# Shaping a minibinder against a DUF488 protein

The binder covers a surface of its target, a DUF488 domain-containing protein from Paraburkholderia, that is made up of one helix and neighbouring loops. It is a 93-residue minibinder, and it meets this surface with its first and second helices. All structures and outcomes described here are computed rather than measured.

Target sequence: MTKPAIDIQRVYEPLPENGHHCYLVDRLWPRGLSKEKLANVEWLKEVAPSTELRQWFHKDPEQWTEFRKRYLAELNANPDAWRPLAEAAGNGHITLLYSSHDTERNHAIVLRDYLAKHVKHN

Starting binder: SLYFEVSYLFEDVREAFQNETANVKPKSAAGLKAAAVEKRLNKTVDDFEKGRYKYLVSNAKKILAQARDLGLTKTAAKVEQLIAAAKKFVASQ

Here is the predicted structure of the unmutated complex.
């Protein structure tokens, strides 16, 4: 069984070539990047953690396990937000773009793992 | 870490500011003042990300004064939290 090809990277790093589908999964547009710079990137802010959850986590980032749990619950409650990503991942490589400086504890990691479990194997 | 606490609070400030100024006309007096706040906020974030902390707290205090002048209540509340976190961060350097 082959893992789905779902990559994550910071939106500020050089983007993959045009044969690789890129999705910005932040609720807030990245600071300092123009719409032209990201013209080929699809912005899916509805799949990002809610404003309330983000602000709760920002008050105490040591609560990563609870953040992950609550974000998974948000994803479960809104399949219309992520279903297109799961379909895209089943059809080819996709890249999730995020802006956080924390490359080890961010929502894109949670979303990648979630999507991998929901990609159809047929 | 204290770095990421400050970084996250900058994100919260940016979001509150964007929401509270969404309906402000750019060429109005309020719009020109809002543009000045945004410019200072972006400059302050840029310096922070480049390891330049000398004016971090003082610039955050100026942003607070500007937000209060414009009646941006949620932005001001988040900037107060940012100032507190920035002081802790600078002290740890």
């Amino acid at each position: 069984m082959t893992k789905p090809a779902i990559d994550i990277q910071r939106v500020y790093e050089p983007l993959p070539e045009n044969g690789h589908h890129c999705y910005l999964v932040d609720r807030l547009w990245p600071r300092g990047l123009s719409k032209e710079k990201l013209a080929n990137v699809e912005w899916l802010k509805e799949v990002a953690p809610s404003t309330e959850l983000r602000q709760w986590f920002h008050k105490d980032p040591e609560q990563w396990t609870e953040f992950r749990k609550r974000y998974l619950a948000e994803l479960n409650a809104n399949p219309d937000a992520w279903r297109p990503l799961a379909e895209a991942a089943g059809n080819g490589h996709i890249t999730l773009l995020y802006s956080s400086h924390d490359t080890e504890r961010n929502h894109a990691i949670v979303l990648r793992d979630y999507l991998a479990k929901h990609v159809k194997h047929n | 870490s204290l770095y990421f606490e400050v970084s996250y609070l900058f994100e919260d400030v940016r979001e509150a500011f964007q929401n509270e100024t969404a309906n402000v006309k750019p060429k109005s007096a309020a719009g020109l003042k809002a543009a000045a706040v945004e410019k200072r906020l972006n400059k302050t974030v840029d310096d922070f990300e480049k390891g330049r902390y000398k004016y971090l707290v003082s610039n955050a205090k100026k942003i607070l004064a500007q937000a209060r002048d414009l009646g941006l209540t949620k932005t001001a509340a988040k900037v107060e939290q940012l100032i507190a976190a920035a002081k802790k961060f600078v002290a740890s350097q």

Each trial makes one change to the best binder so far, called the parent, and is judged against it.

## Along the target's Leu28, Arg31 and Arg54

In the binder's first helix, Glu15 rests against the target's Leu28, hydrogen-bonds to Thr51 and forms a salt bridge with Arg54. Is changing glutamate 15 to tyrosine worth it? Probably not; binding is predicted to fall. The variant cannot be placed reliably on the target, perhaps because a bulky neutral ring cannot replace the charge pair.

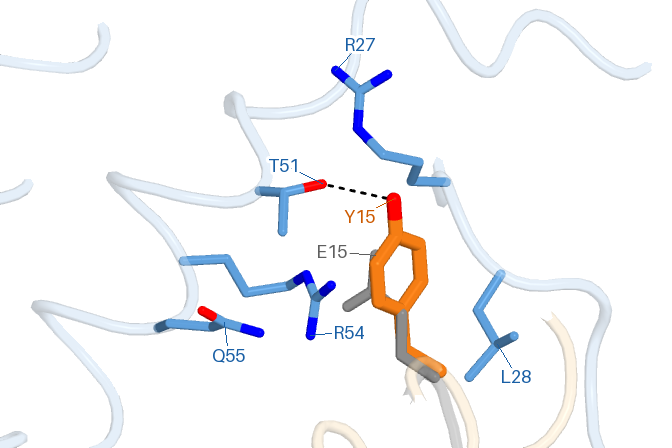
Glutamate 15 to tyrosine, with the old side chain gray, the new one orange, and target residues including Leu28, Thr51 and Arg54 blue. Dashes in these pictures mark polar contacts in a single prediction; the text follows the consensus of the predictions, so the two can differ.

The binder's Arg14 lies against the target's Leu28 and Arg31, despite the latter's like charge, and hydrogen-bonds to the backbone of Trp29. Does changing arginine 14 to lysine improve binding? No, it makes predicted binding worse. The modelled complex is uncertain, but lysine keeps the charge, so arginine's flat, hydrogen-bonding tip may be what matters.

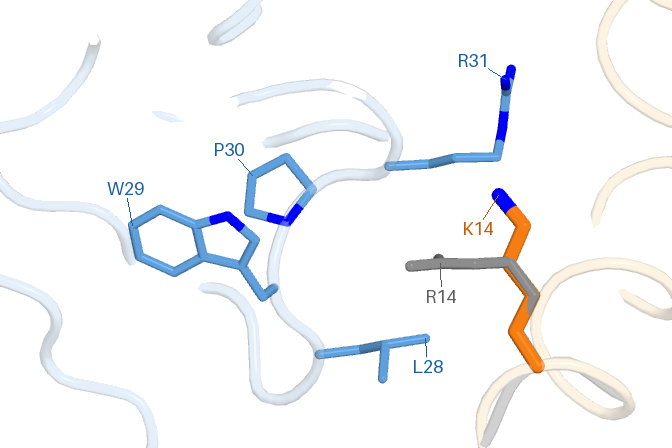
Arginine 14 to lysine, overlaid on the parent's pose beside the target's Leu28, Trp29 and Arg31.

On the binder's second helix, Glu49 forms a salt bridge with the target's Arg31 and a hydrogen bond with His101. Would changing glutamate 49 to tryptophan be a step backward? Yes, modelled binding worsens. No dependable arrangement emerges, plausibly because the large ring offers Arg31 no opposite charge.

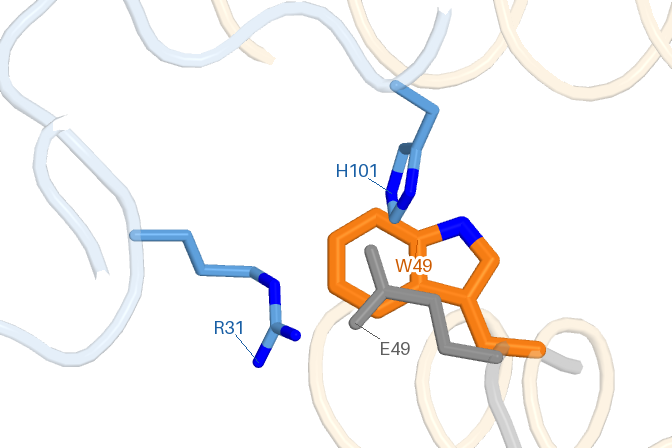
Glutamate 49 to tryptophan, near the target's Arg31 and His101.

The binder's Glu11 makes a salt bridge with the target's Arg54. Is complex formation favoured or disfavoured by changing glutamate 11 to glutamine? Neither; the prediction is about the same, and the parent stays. Gln11 only grazes Leu28 and Arg54, while the binder's Asp12 picks up a salt bridge with Arg54, which may offset the loss.

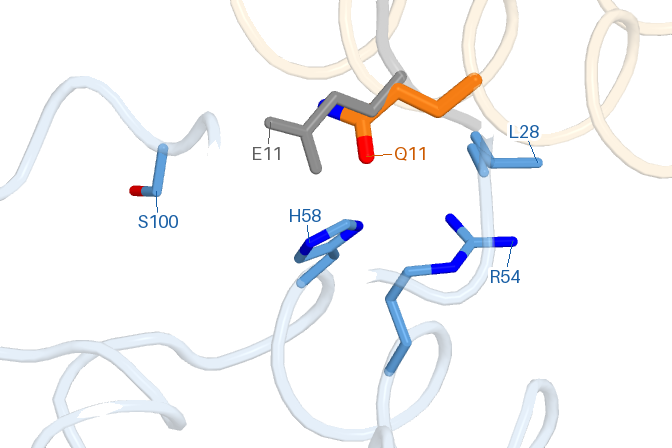
Glutamate 11 to glutamine, with the target's Leu28, Arg54 and His58.

The binder's Gln18 just brushes the target's Leu28. Is it worth changing glutamine 18 to tryptophan? Probably not; weaker binding is expected. The ring may be too large here, though there is no trustworthy structure to show a cause.

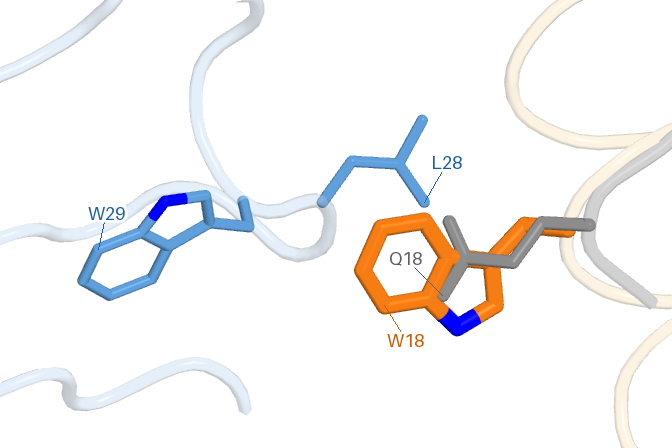
Glutamine 18 to tryptophan, beside the target's Leu28 and Trp29.

The parent still pairs its Glu11 with the target's Arg54. Does changing glutamate 11 to tyrosine improve binding? Yes, predicted binding improves, and this variant becomes the parent. Tyr11 settles against the target's Leu28, Arg54 and His58. The binder's Asp12 gains a salt bridge with Arg54, and its Gln18 now presses on Leu28 and hydrogen-bonds to the Trp29 backbone. The ring probably covers surface that glutamate and glutamine leave open, while Asp12 takes over the charge pairing.

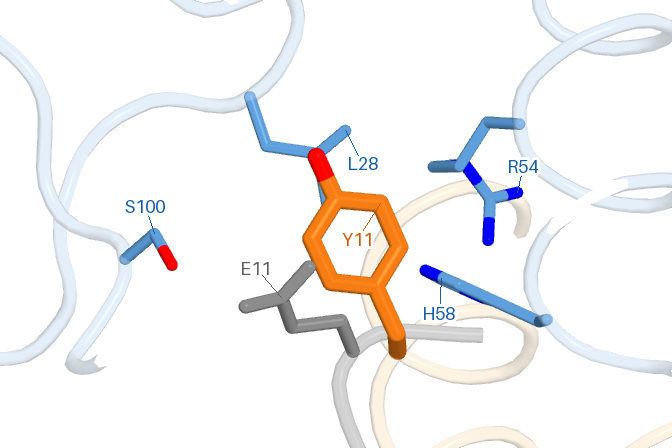
Glutamate 11 to tyrosine, among the target's Leu28, Arg54 and His58.

## The target's Arg31 loop and its surroundings

In the Tyr11 parent, Glu49 keeps its salt bridge with the target's Arg31. Would changing glutamate 49 to glutamine set the binder back? Yes, computed binding worsens sharply, and the binder's placement becomes uncertain. Glutamine is nearly the same size but neutral, which points to the negative charge as the useful feature.

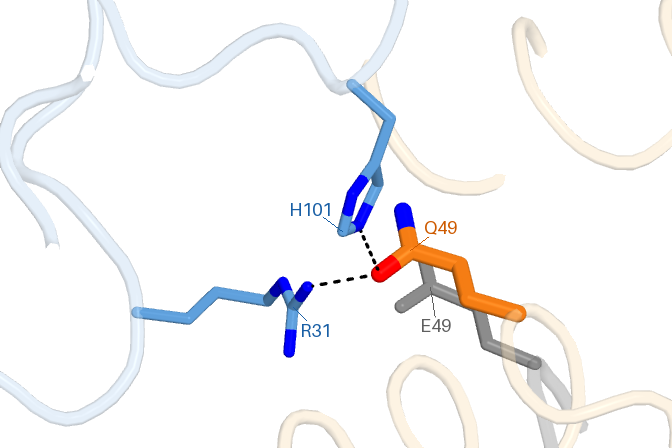
Glutamate 49 to glutamine, with the target's Arg31 and His101.

The binder's Arg14 still touches the target's Leu28 and Trp29 backbone, and sits against the positive Arg31. Does changing arginine 14 to aspartate favour or disfavour the complex? It is predicted to disfavour it strongly, leaving no credible bound arrangement. An acid removes the repulsion from Arg31, but aspartate is probably too short for arginine's packing and cannot donate its hydrogen bond.

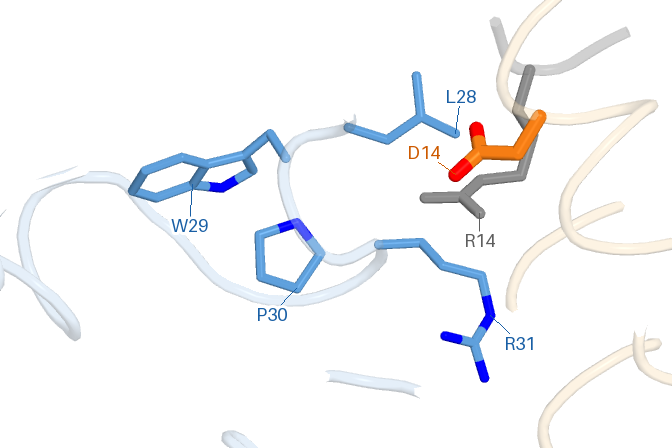
Arginine 14 to aspartate, beside the target's loop from Leu28 to Arg31.

The binder's Tyr11 leans on the target's Leu28, Arg54 and His58. Is changing tyrosine 11 to aspartate worthwhile? Probably not; binding is predicted to drop. Asp11 scarcely reaches Leu28 and Arg54, and the binder's Arg14 and Gln18 lose their packing against Leu28. Its Phe4 gains contact with the target's His101 and Asp102, and its Asp12 hydrogen-bonds to His58, but these apparently do not make up for the ring.

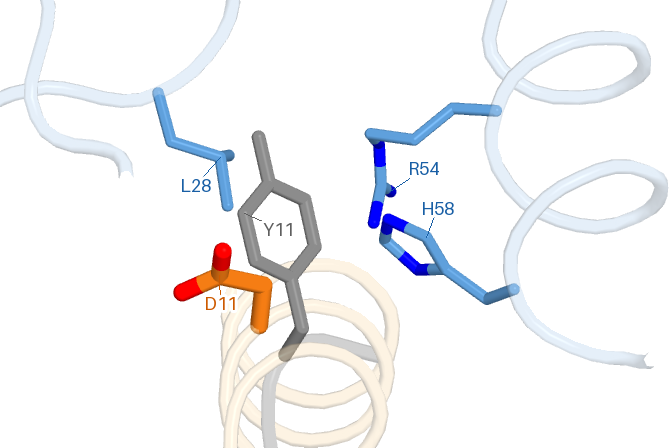
Tyrosine 11 to aspartate, with the target's Leu28, Arg54 and His58.

The parent's Arg14 spans the target's Leu28, Trp29 backbone and Arg31. With Tyr11 present, does changing arginine 14 to lysine improve binding? No, it makes predicted binding much worse. Again the complex is poorly defined, suggesting that positive charge alone cannot stand in for arginine's shape and hydrogen bonding.

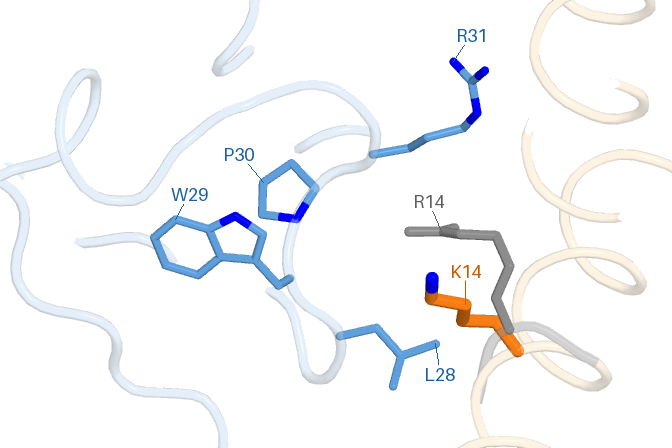
Arginine 14 to lysine, near the target's Leu28, Trp29, Pro30 and Arg31.

Asn42, on the binder's second helix, rests against the target's Arg31. Would changing asparagine 42 to arginine be a step backward? Yes, a large loss of binding is expected. The model finds no convincing fit, likely because a long, positive side chain crowds and repels Arg31.

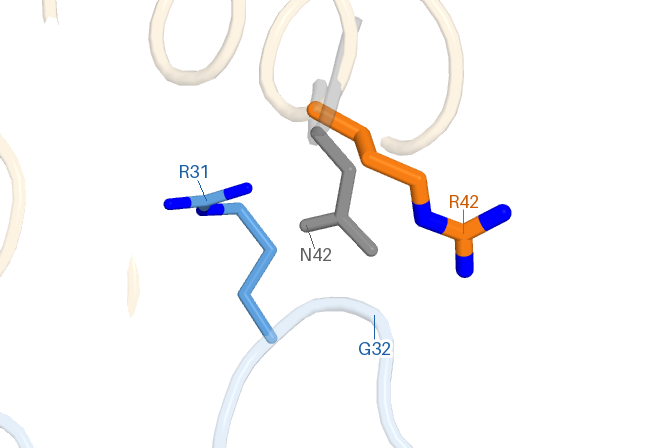
Asparagine 42 to arginine, beside the target's Arg31 and Gly32.

The binder's Glu49 supplies a countercharge to the target's Arg31. Is complex formation favoured or disfavoured by changing glutamate 49 to tyrosine? Strongly disfavoured, according to the prediction. The new contacts cannot be read with confidence, but tyrosine, like tryptophan and glutamine, lacks the charge this position seems to need.

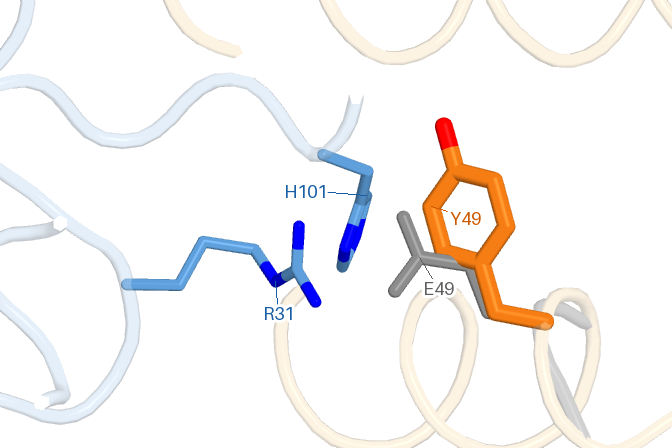
Glutamate 49 to tyrosine, overlaid on the parent's pose near the target's Arg31 and His101.

The binder's Asn42 offers the target's Arg31 a neutral contact. Is changing asparagine 42 to aspartate worth it? Probably, yes. A gain in binding is predicted, and Asp42 joins Tyr11 in the parent. It lies against Arg31 just as asparagine does, so the contacts alone do not explain the gain. General attraction between opposite charges is a reasonable inference, and fits the loss with arginine here.

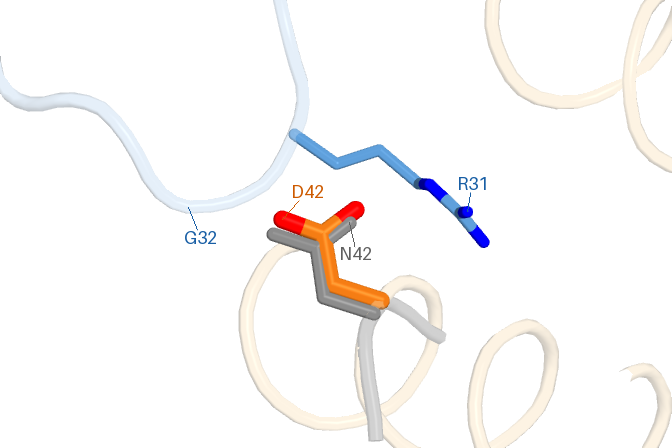
Asparagine 42 to aspartate, with the target's Arg31 and Gly32.

## The target's helix from Thr51 to Lys59

The binder's Tyr11 covers the target's Leu28, Arg54 and His58. With Asp42 in place, does changing tyrosine 11 to glutamate improve binding? No, restoring the starting residue makes computed binding far worse. No reliable complex results, which suggests that the ring's packing is worth more here than a possible salt bridge.

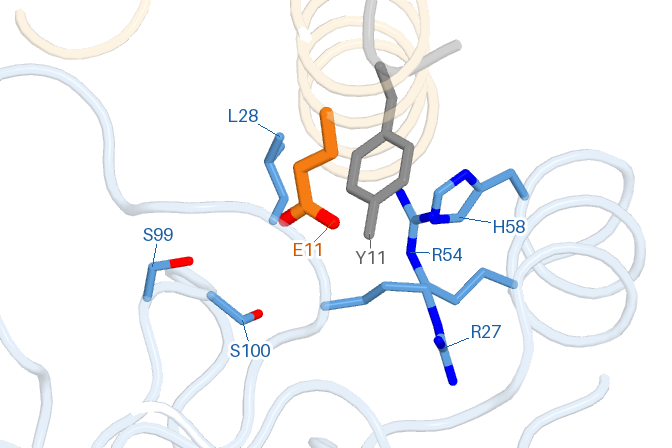
Tyrosine 11 to glutamate, among target residues including Leu28, Arg54 and His58.

Tyr8, on the binder's first helix, sits against the target's His58. Would changing tyrosine 8 to aspartate be a step backward? No, it is a large step forward in predicted binding, and the parent now carries Asp8 too. The aspartate hydrogen-bonds to His58, forms a salt bridge with the target's Lys59, and meets Gln55 through packing and a backbone hydrogen bond. The binder's Phe4 comes to rest on His58, while its Tyr11 trades His58 for Thr51. A short acid seems to suit this polar, positive stretch better than a ring.

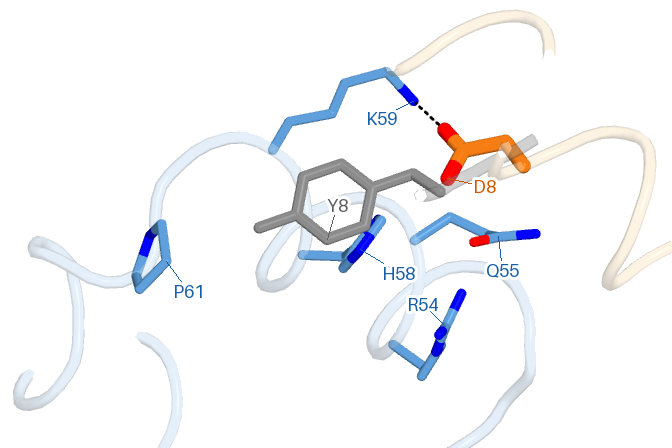
Tyrosine 8 to aspartate, near the target's Gln55, His58 and Lys59.

In this parent, Asp12 hydrogen-bonds to the target's Gln55. Is the complex favoured or disfavoured by changing aspartate 12 to glutamate? Heavily disfavoured in the prediction, so Asp12 stays. The binder has no well-defined position on the target. Since the charge is unchanged, the extra length presumably spoils a close fit.

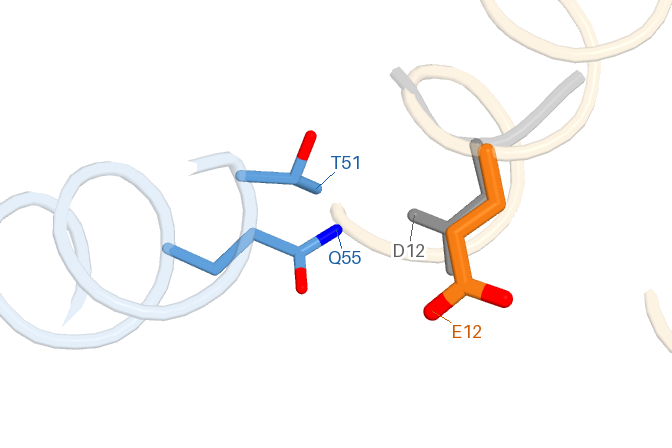
Aspartate 12 to glutamate, beside the target's Thr51 and Gln55.

## The whole interface

The best design in the series combines tyrosine 8 to aspartate, glutamate 11 to tyrosine and asparagine 42 to aspartate. It is predicted to bind far better than the start, and its interface is modelled with confidence.

Final binder: SLYFEVSDLFYDVREAFQNETANVKPKSAAGLKAAAVEKRLDKTVDDFEKGRYKYLVSNAKKILAQARDLGLTKTAAKVEQLIAAAKKFVASQ

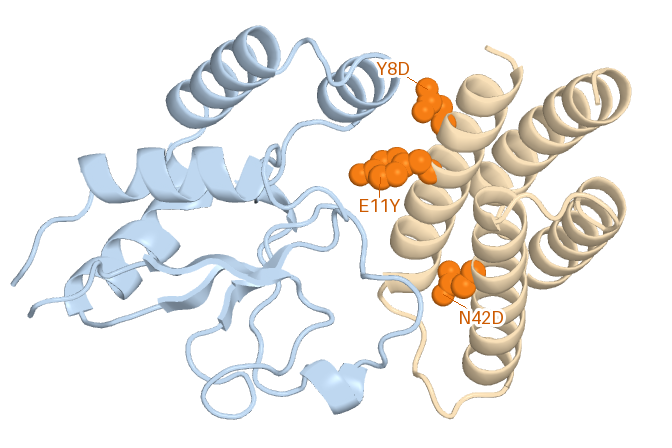
The final complex, with the target pale blue, the binder pale orange, and side chains that differ from the start as orange spheres.

What does this target want from a binder? Along the target's helix, the predictions favour short acids at binder positions 8 and 12: Asp8 meets Gln55, His58 and Lys59, and Asp12 hydrogen-bonds to Gln55. They favour an aromatic ring at position 11, lying over the target's Leu28, Thr51 and Arg54, with the binder's Phe4 covering His58.

Toward the target's loop, they favour keeping the binder's Arg14, Glu15 and Gln18, which gather around Leu28 and hydrogen-bond to Thr51 or the Trp29 backbone. The target's Arg31 is best met by acids at binder positions 42 and 49, with Val45 packed between them.

The predictions argue against an acid at position 11, a positive charge at 42, a neutral residue at 49, and large rings at 15 or 18. Even conservative changes, such as lysine at 14 or glutamate at 12, are expected to weaken binding, so length and shape appear to matter alongside charge.